A protein surface that mixes nonpolar side chains with acidic and basic ones poses a double problem: a partner must fit closely enough to displace water, yet compensate any charge it buries. The bacterial toxin HigB-2 posed this problem for a series of nanobody variants. The structures and binding changes described here were computational predictions, and none was observed in an experiment.

Target sequence: MIFIETSVFTREIKDLLPDEEYRMLQTAMMFRPDAGDIIRGGGGLRKIRWTLPGRGKRGALRVIYYWDPPETIYMLLPYKKTDQDDLTPEQLKFLRNMVKEWLI

Starting nanobody sequence: QWQLVESGGGLVQAGGSLRLSCTASGFTLIDDAVAWYRQTAGNEREWVAFIYENGNAEYAKSVKGRFTISRDNAKNTVYLQMNSLKPEDTAVYYCATIRRLTGGTWRYHWGQGTPVTVSS

Co-folded model of the target and the binder:
Amino acid sequence: MIFIETSVFTREIKDLLPDEEYRMLQTAMMFRPDAGDIIRGGGGLRKIRWTLPGRGKRGALRVIYYWDPPETIYMLLPYKKTDQDDLTPEQLKFLRNMVKEWLI
Amino acid sequence: QWQLVESGGGLVQAGGSLRLSCTASGFTLIDDAVAWYRQTAGNEREWVAFIYENGNAEYAKSVKGRFTISRDNAKNTVYLQMNSLKPEDTAVYYCATIRRLTGGTWRYHWGQGTPVTVSS
Repeated sequence: MIFIETSVFTREIKDLLPDEEYRMLQTAMMFRPDAGDIIRGGGGLRKIRWTLPGRGKRGALRVIYYWDPPETIYMLLPYKKTDQDDLTPEQLKFLRNMVKEWLI
Repeated sequence: QWQLVESGGGLVQAGGSLRLSCTASGFTLIDDAVAWYRQTAGNEREWVAFIYENGNAEYAKSVKGRFTISRDNAKNTVYLQMNSLKPEDTAVYYCATIRRLTGGTWRYHWGQGTPVTVSS
């Protein structure tokens, strides 16, 4: 299993999760790469909701990713629920186009 | 030399219970996350539950409240306690381990499976 991160993801995840907690997220995704909900109109993008044990709802994280079976997960954008509920249409279009260019 | 061995499978009536074991030899599980999967004939493996190194656990919706995953690091073993079994739980059950390697890659180990049959 390979994780490929956008430069945005790499930068933002450091501010959102300590390394140990990010490893727990990766572990969960490794066991269940299709666990995230498919985003309507997202061209295969998924959103996984992540809350660490012992954290309240305000610590909840959302990760936008693309799973390319059998072995590659593209980590696109993390954000806190308190900062944003859903992607904006502009964000969705941007991420969808980025993934389309990677897969071609 | 390195092996994962599942045990505890068998035939049980609906509503019954079984406890599966996943024991490692040749390596220790203390630093690994461990999962259980199950597979019926002609289908892909389905995730059932996993447990982190720190003992926190996650469950598939279909088994939550009925199954409990636990670890005993002193015995190098992970358990799956399966209660209130249904015929739909009939499958071959596999355990798997994950360990992060240097350089950000990941290693898996799979067991050979233990069959579980739940009769009505």

Residues are numbered sequentially along each chain, without an antibody numbering scheme, and CDR1 to CDR3 denote the nanobody's three binding loops. Each candidate carried one replacement in the best design so far and was compared with that design. The starting nanobody held this place at first, although its position on the toxin could not be predicted reliably.

## Candidate 1: Y52N

Y52N, in CDR2, was predicted to be damaging. It exchanged an aromatic ring for a short polar amide. Lost nonpolar surface may have mattered, but neither design had a dependable pose from which to read contacts.

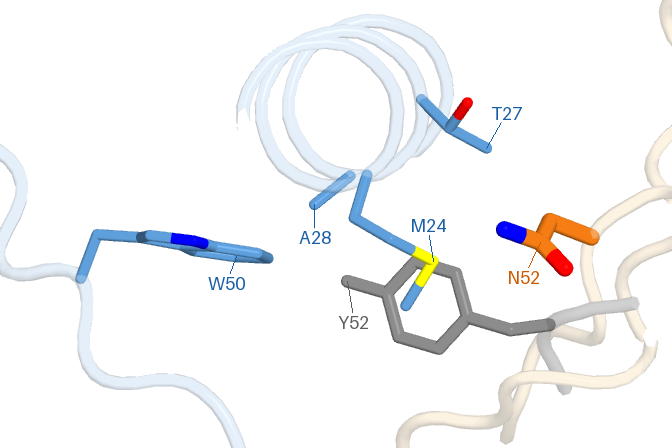
Y52N with the old side chain in gray, the new one in orange, and target Met24, Thr27, Ala28 and Trp50 in blue. Here and below, any dashes link polar atoms that lie close in one sampled model; a bond that most other predictions lack is treated as absent in the text.

## Candidate 2: I98M

The CDR3 replacement I98M came out behind in the prediction. Methionine kept the position nonpolar while trading a branched shape for a longer, more flexible chain. The docking remained too uncertain to explain the loss.

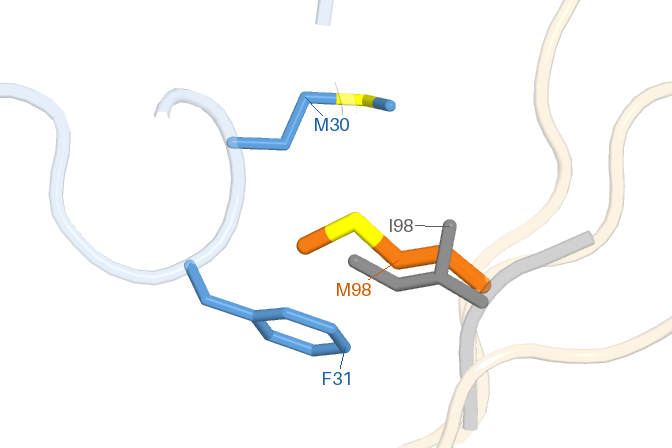
I98M shown with target Met30 and Phe31.

## Candidate 3: Y108V

Y108V, late in CDR3, brought a predicted loss. Valine lacked tyrosine's reach, ring and hydroxyl, and the unresolved interface left open which difference counted.

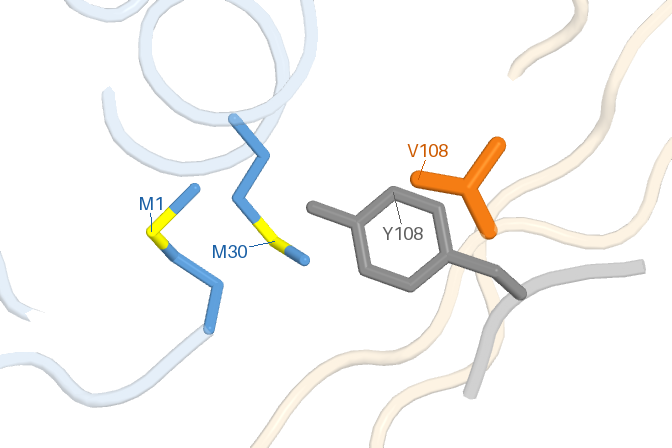
Y108V shown with target Met1 and Met30.

## Candidate 4: A35I

Predicted affinity decreased with A35I, at the end of CDR1. A methyl group gave way to a larger side chain branched next to the backbone, but no trustworthy contacts were available to account for the result.

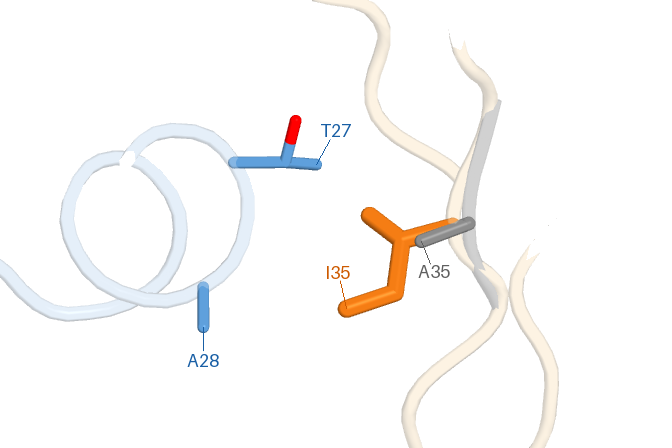
A35I with target Thr27 and Ala28, the old binder superimposed on the new pose.

## Candidate 5: A35L

A35L was predicted to be tolerated, with no gain, and was not kept. Since leucine and isoleucine are isomers, the contrast suggested that shape mattered more than volume here, though this pose was also uncertain.

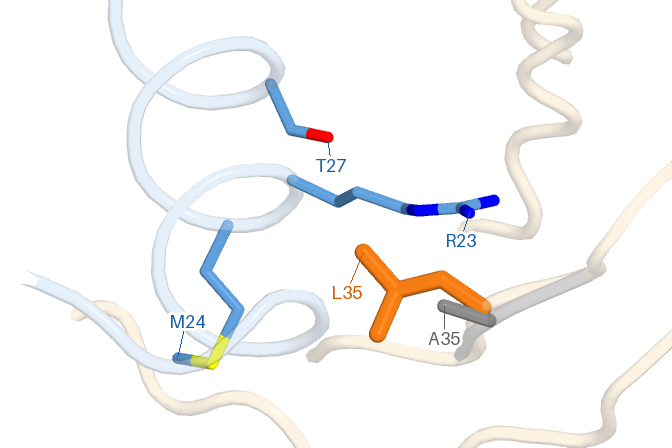
A35L with target Arg23, Met24 and Thr27, the old binder superimposed on the new pose.

## Candidate 6: V34F

V34F, in CDR1, left predicted affinity about the same. The added aromatic bulk did not settle the nanobody on the toxin, and valine stayed.

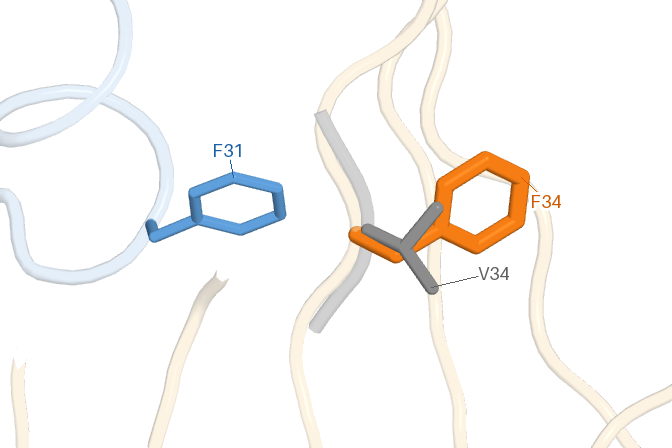
V34F shown with target Phe31.

## Candidate 7: Y52T

Y52T was predicted to impair binding. Like asparagine, threonine put a small polar group in place of the CDR2 ring. The two losses hinted at a preference for an aromatic residue, without a reliable structure to support that reading.

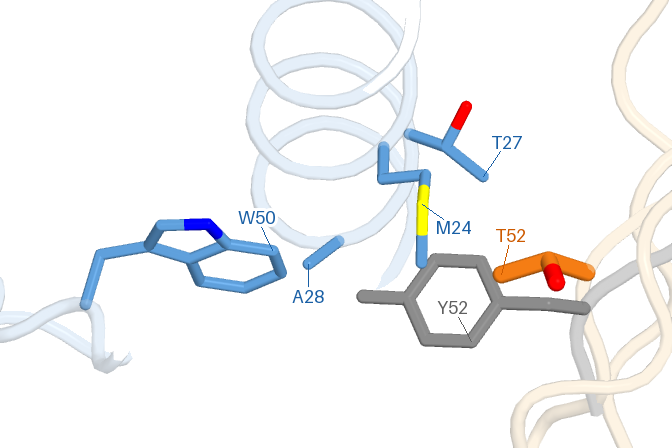
Y52T shown with target Met24, Thr27, Ala28 and Trp50.

## Candidate 8: V34M

V34M came out level in the prediction and was set aside. A flexible thioether did no more for this CDR1 position than a rigid ring had, and the binding mode stayed undefined.

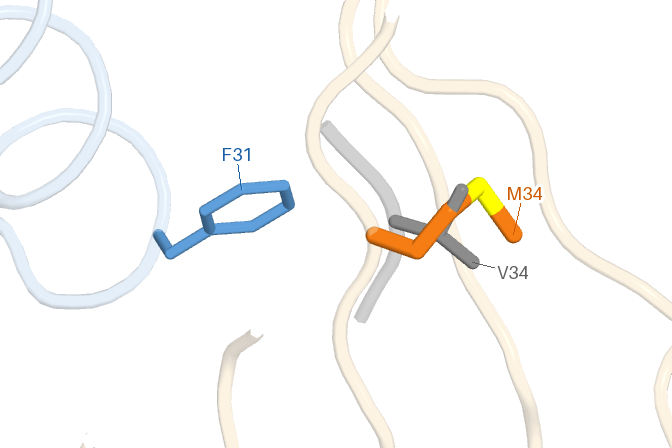
V34M shown with target Phe31.

## Candidate 9: F50R

A predicted loss followed F50R, in CDR2. Arginine introduced a charge that would be costly to bury in place of a nonpolar ring, although the doubtful pose left that explanation conjectural.

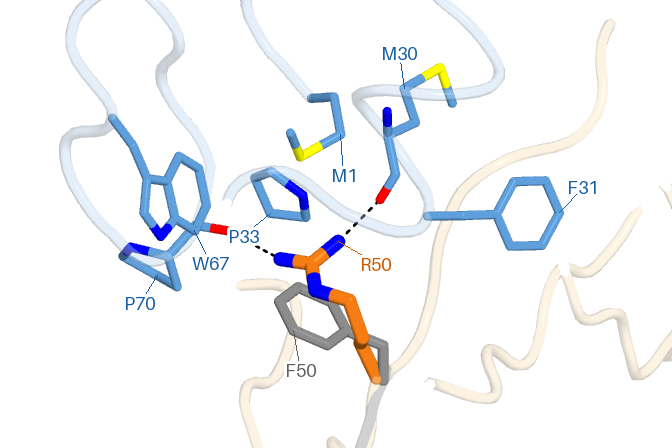
F50R with target residues including Met1, Met30, Phe31 and Trp67, the old binder superimposed on the new pose.

## Candidate 10: W106V

In CDR3, W106V was predicted to be damaging. Valine offered far less packing surface than tryptophan's indole, a plausible cause that could not be tied to particular contacts in these uncertain complexes.

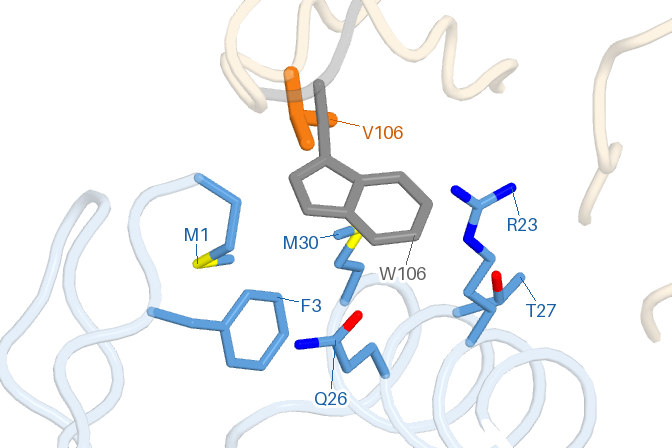
W106V shown with target Met1, Phe3, Arg23, Gln26, Thr27 and Met30.

## Candidate 11: A96W

A96W, at the base of CDR3, came out behind in the prediction, leaving the starting nanobody as the best design so far. So large a side chain might have disturbed the loop, but no credible pose emerged to show it.

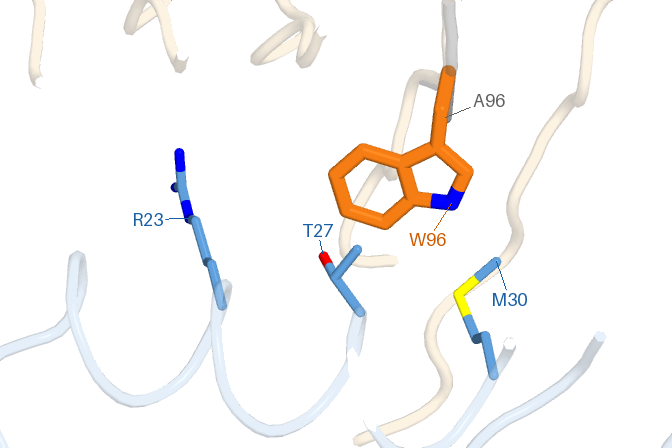
A96W with target Arg23, Thr27 and Met30, the old binder superimposed on the new pose.

## Candidate 12: Y52F

Y52F was predicted to be advantageous and was carried forward. With the hydroxyl removed and the ring retained, the nanobody could now be placed with confidence, its Phe52 resting against target Met24, Thr27 and Trp50. This largely nonpolar patch plausibly suited an aromatic ring, consistent with the losses for asparagine and threonine. Why phenylalanine outperformed tyrosine was less clear, because the earlier contacts were unknown.

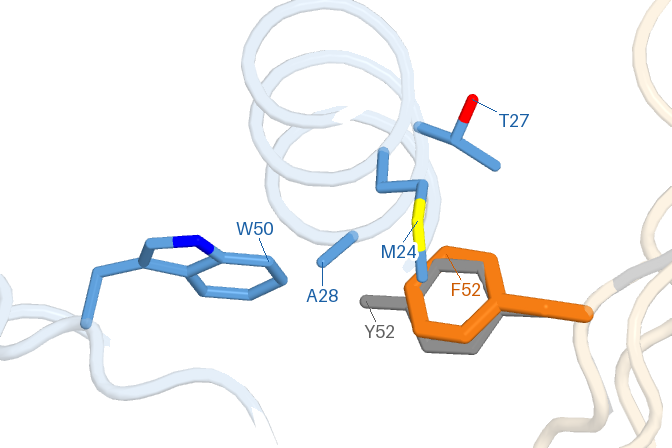
Y52F shown with target Met24, Thr27, Ala28 and Trp50.

## Candidate 13: G103R

G103R, in CDR3, produced a large predicted gain, and this candidate became the best design so far. Glycine had made no persistent contact with the toxin. Arginine formed salt bridges with target Glu5 and Asp19, lay against Tyr22, and made a backbone hydrogen bond to Gln26. Its long chain and positive tip appeared well matched to an aromatic surface near two carboxylates.

Other contacts shifted as well. Binder Arg100 gained a salt bridge with target Asp19 and lost its close approach to the like charge of target Arg23, while binder Ile98 came into contact with target Thr27. Against this, binder Glu53 now lay near target Glu20, another acid, and binder Trp106 stopped packing against target Met1. The new charge pairing probably outweighed these costs.

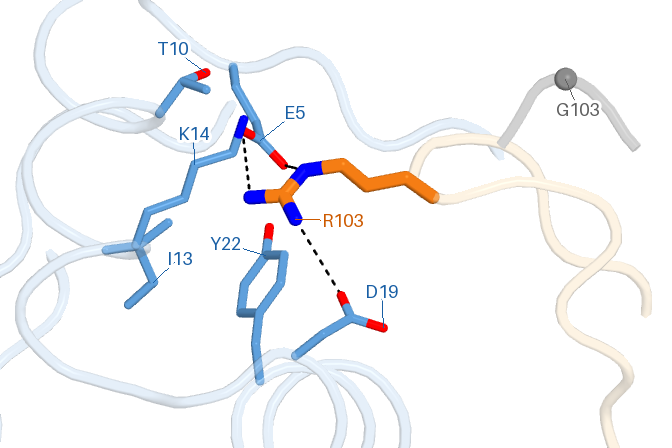
G103R with target residues including Glu5, Asp19 and Tyr22, the old binder superimposed on the new pose.

## Candidate 14: W106F

W106F decreased predicted affinity, so tryptophan was retained. Phenylalanine preserved the main-chain hydrogen bond with target Met1 and the packing against Phe3, Arg23, Gln26 and Met30, but it lost the contact with Thr27. Together with W106V, this suggested that the site favored the full breadth of the indole.

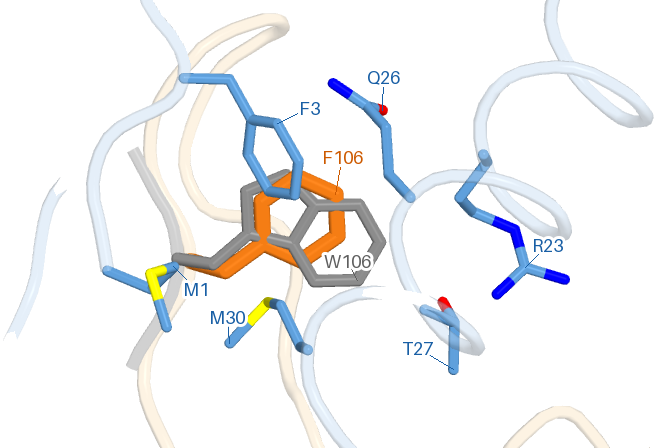
W106F shown with target Met1, Phe3, Arg23, Gln26, Thr27 and Met30.

## Candidate 15: F52Y

F52Y, which restored the original CDR2 residue, was predicted to improve binding and was kept alongside G103R. Phenylalanine had by this stage touched only target Met24 and Thr27. Tyrosine held both contacts and also reached target Pro53, which may explain the gain. The order of the two aromatic residues had thus reversed, possibly because binder Arg103 had changed how the ring met the toxin.

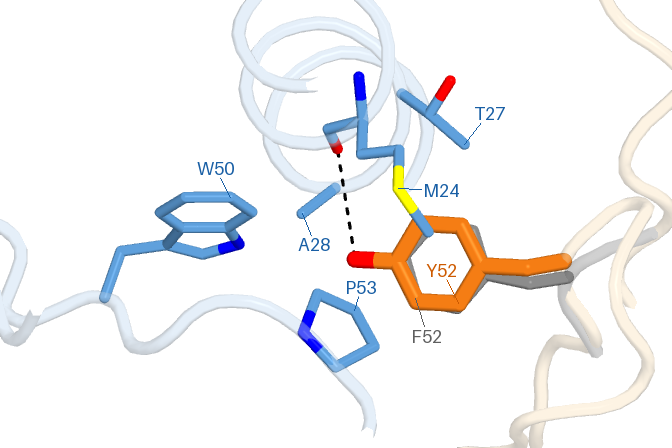
F52Y shown with target Met24, Thr27, Ala28, Trp50 and Pro53.

## Candidate 16: A33R

A33R, in CDR1, was predicted to be severely damaging. The alanine methyl had sat against target Phe31, whereas with arginine the nanobody could no longer be placed reliably. A long, charged side chain probably could not fit this close nonpolar contact.

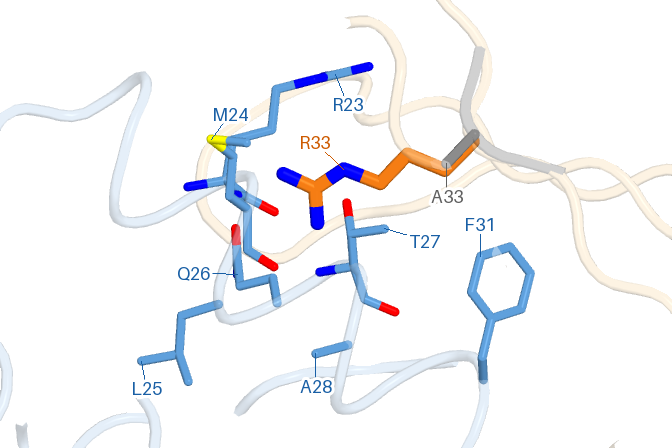
A33R with target residues including Met24, Thr27 and Phe31, the variant superimposed on the earlier design's pose.

## Candidate 17: T105V

The CDR3 replacement T105V was predicted to be tolerated but offered no advantage and was not adopted. Threonine and valine each only grazed target Met1, so exchanging a hydroxyl for a methyl presumably altered little at the interface.

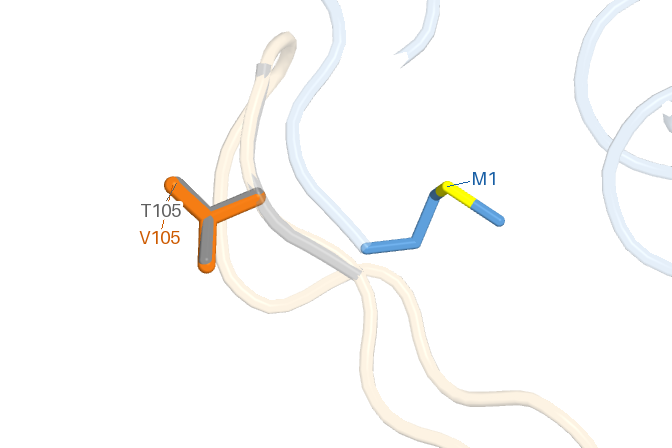
T105V shown with target Met1.

## Candidate 18: Y108M

Predicted affinity was essentially unchanged by Y108M, and tyrosine stayed. It had packed against target Met1 and Met30 and hydrogen-bonded to the Met30 backbone. Methionine made no lasting target contact, although binder Arg103 gained packing against target Glu5. The contacts did not readily explain this tolerance, or why valine had been damaging in the starting design.

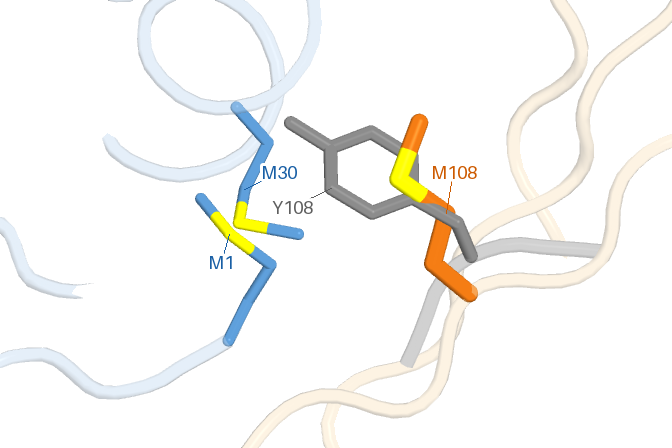
Y108M shown with target Met1 and Met30.

## Candidate 19: A33Y

A33Y came out far behind in the prediction. Where alanine had fitted against target Phe31, tyrosine left the complex without a dependable pose. Since a neutral ring and a charged chain had both caused large losses, excess size was the likeliest shared cause.

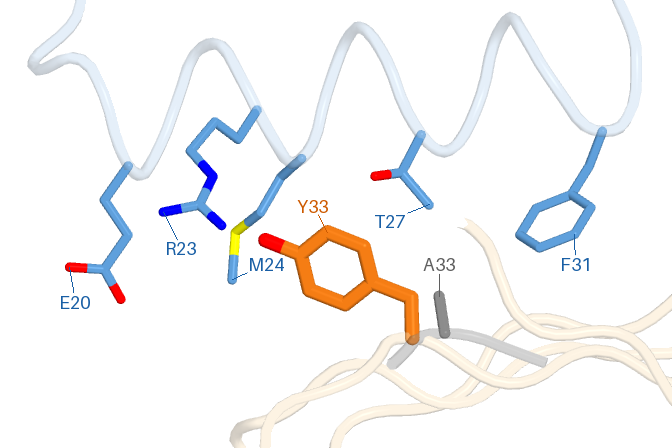
A33Y shown with target Glu20, Arg23, Met24, Thr27 and Phe31.

## The resulting interface

The best design overall was candidate 15, far ahead of the start in predicted binding. Because position 52 had returned to tyrosine, G103R was its only net replacement.

Final nanobody sequence: QWQLVESGGGLVQAGGSLRLSCTASGFTLIDDAVAWYRQTAGNEREWVAFIYENGNAEYAKSVKGRFTISRDNAKNTVYLQMNSLKPEDTAVYYCATIRRLTRGTWRYHWGQGTPVTVSS

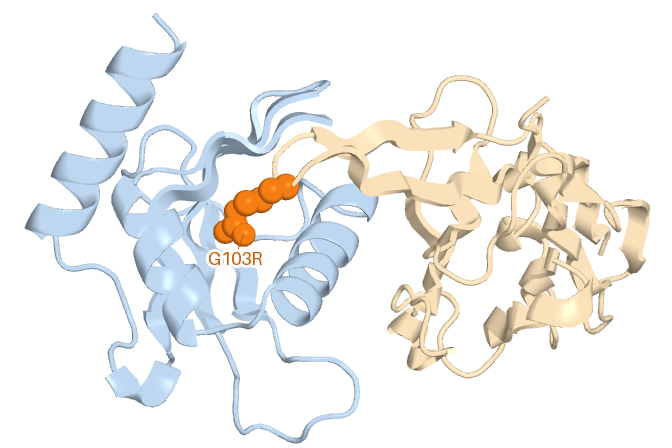
The whole final complex, with the target pale blue, the binder pale orange, and the side chain that differs from the start as orange spheres.

The predictions favored a binder that paired the toxin's charges while covering its nonpolar helical surface. The clearest preference was for arginine at binder position 103, bridging target Glu5 and Asp19. In the final model, binder Arg100 also paired with target Asp19, and binder Glu53 with target Arg23, though neither was varied. Binder Gly104 and Trp106 added main-chain hydrogen bonds to target Phe3 and Met1, respectively.

For packing, the predictions favored tryptophan at binder position 106 and an aromatic ring at 52, preferably tyrosine once Arg103 was present. Target Phe31 was surrounded by binder Ala33, Ala35, Tyr37, Phe50 and Ile98, with a small residue at 33 appearing especially important. Binder positions 34 and 105 accepted the replacements tried, while 35 and 108 accepted only some. The predictions disfavored bulk at 33 or 96, isoleucine at 35, arginine at 50, small polar residues at 52, methionine at 98, smaller side chains at 106 and valine at 108.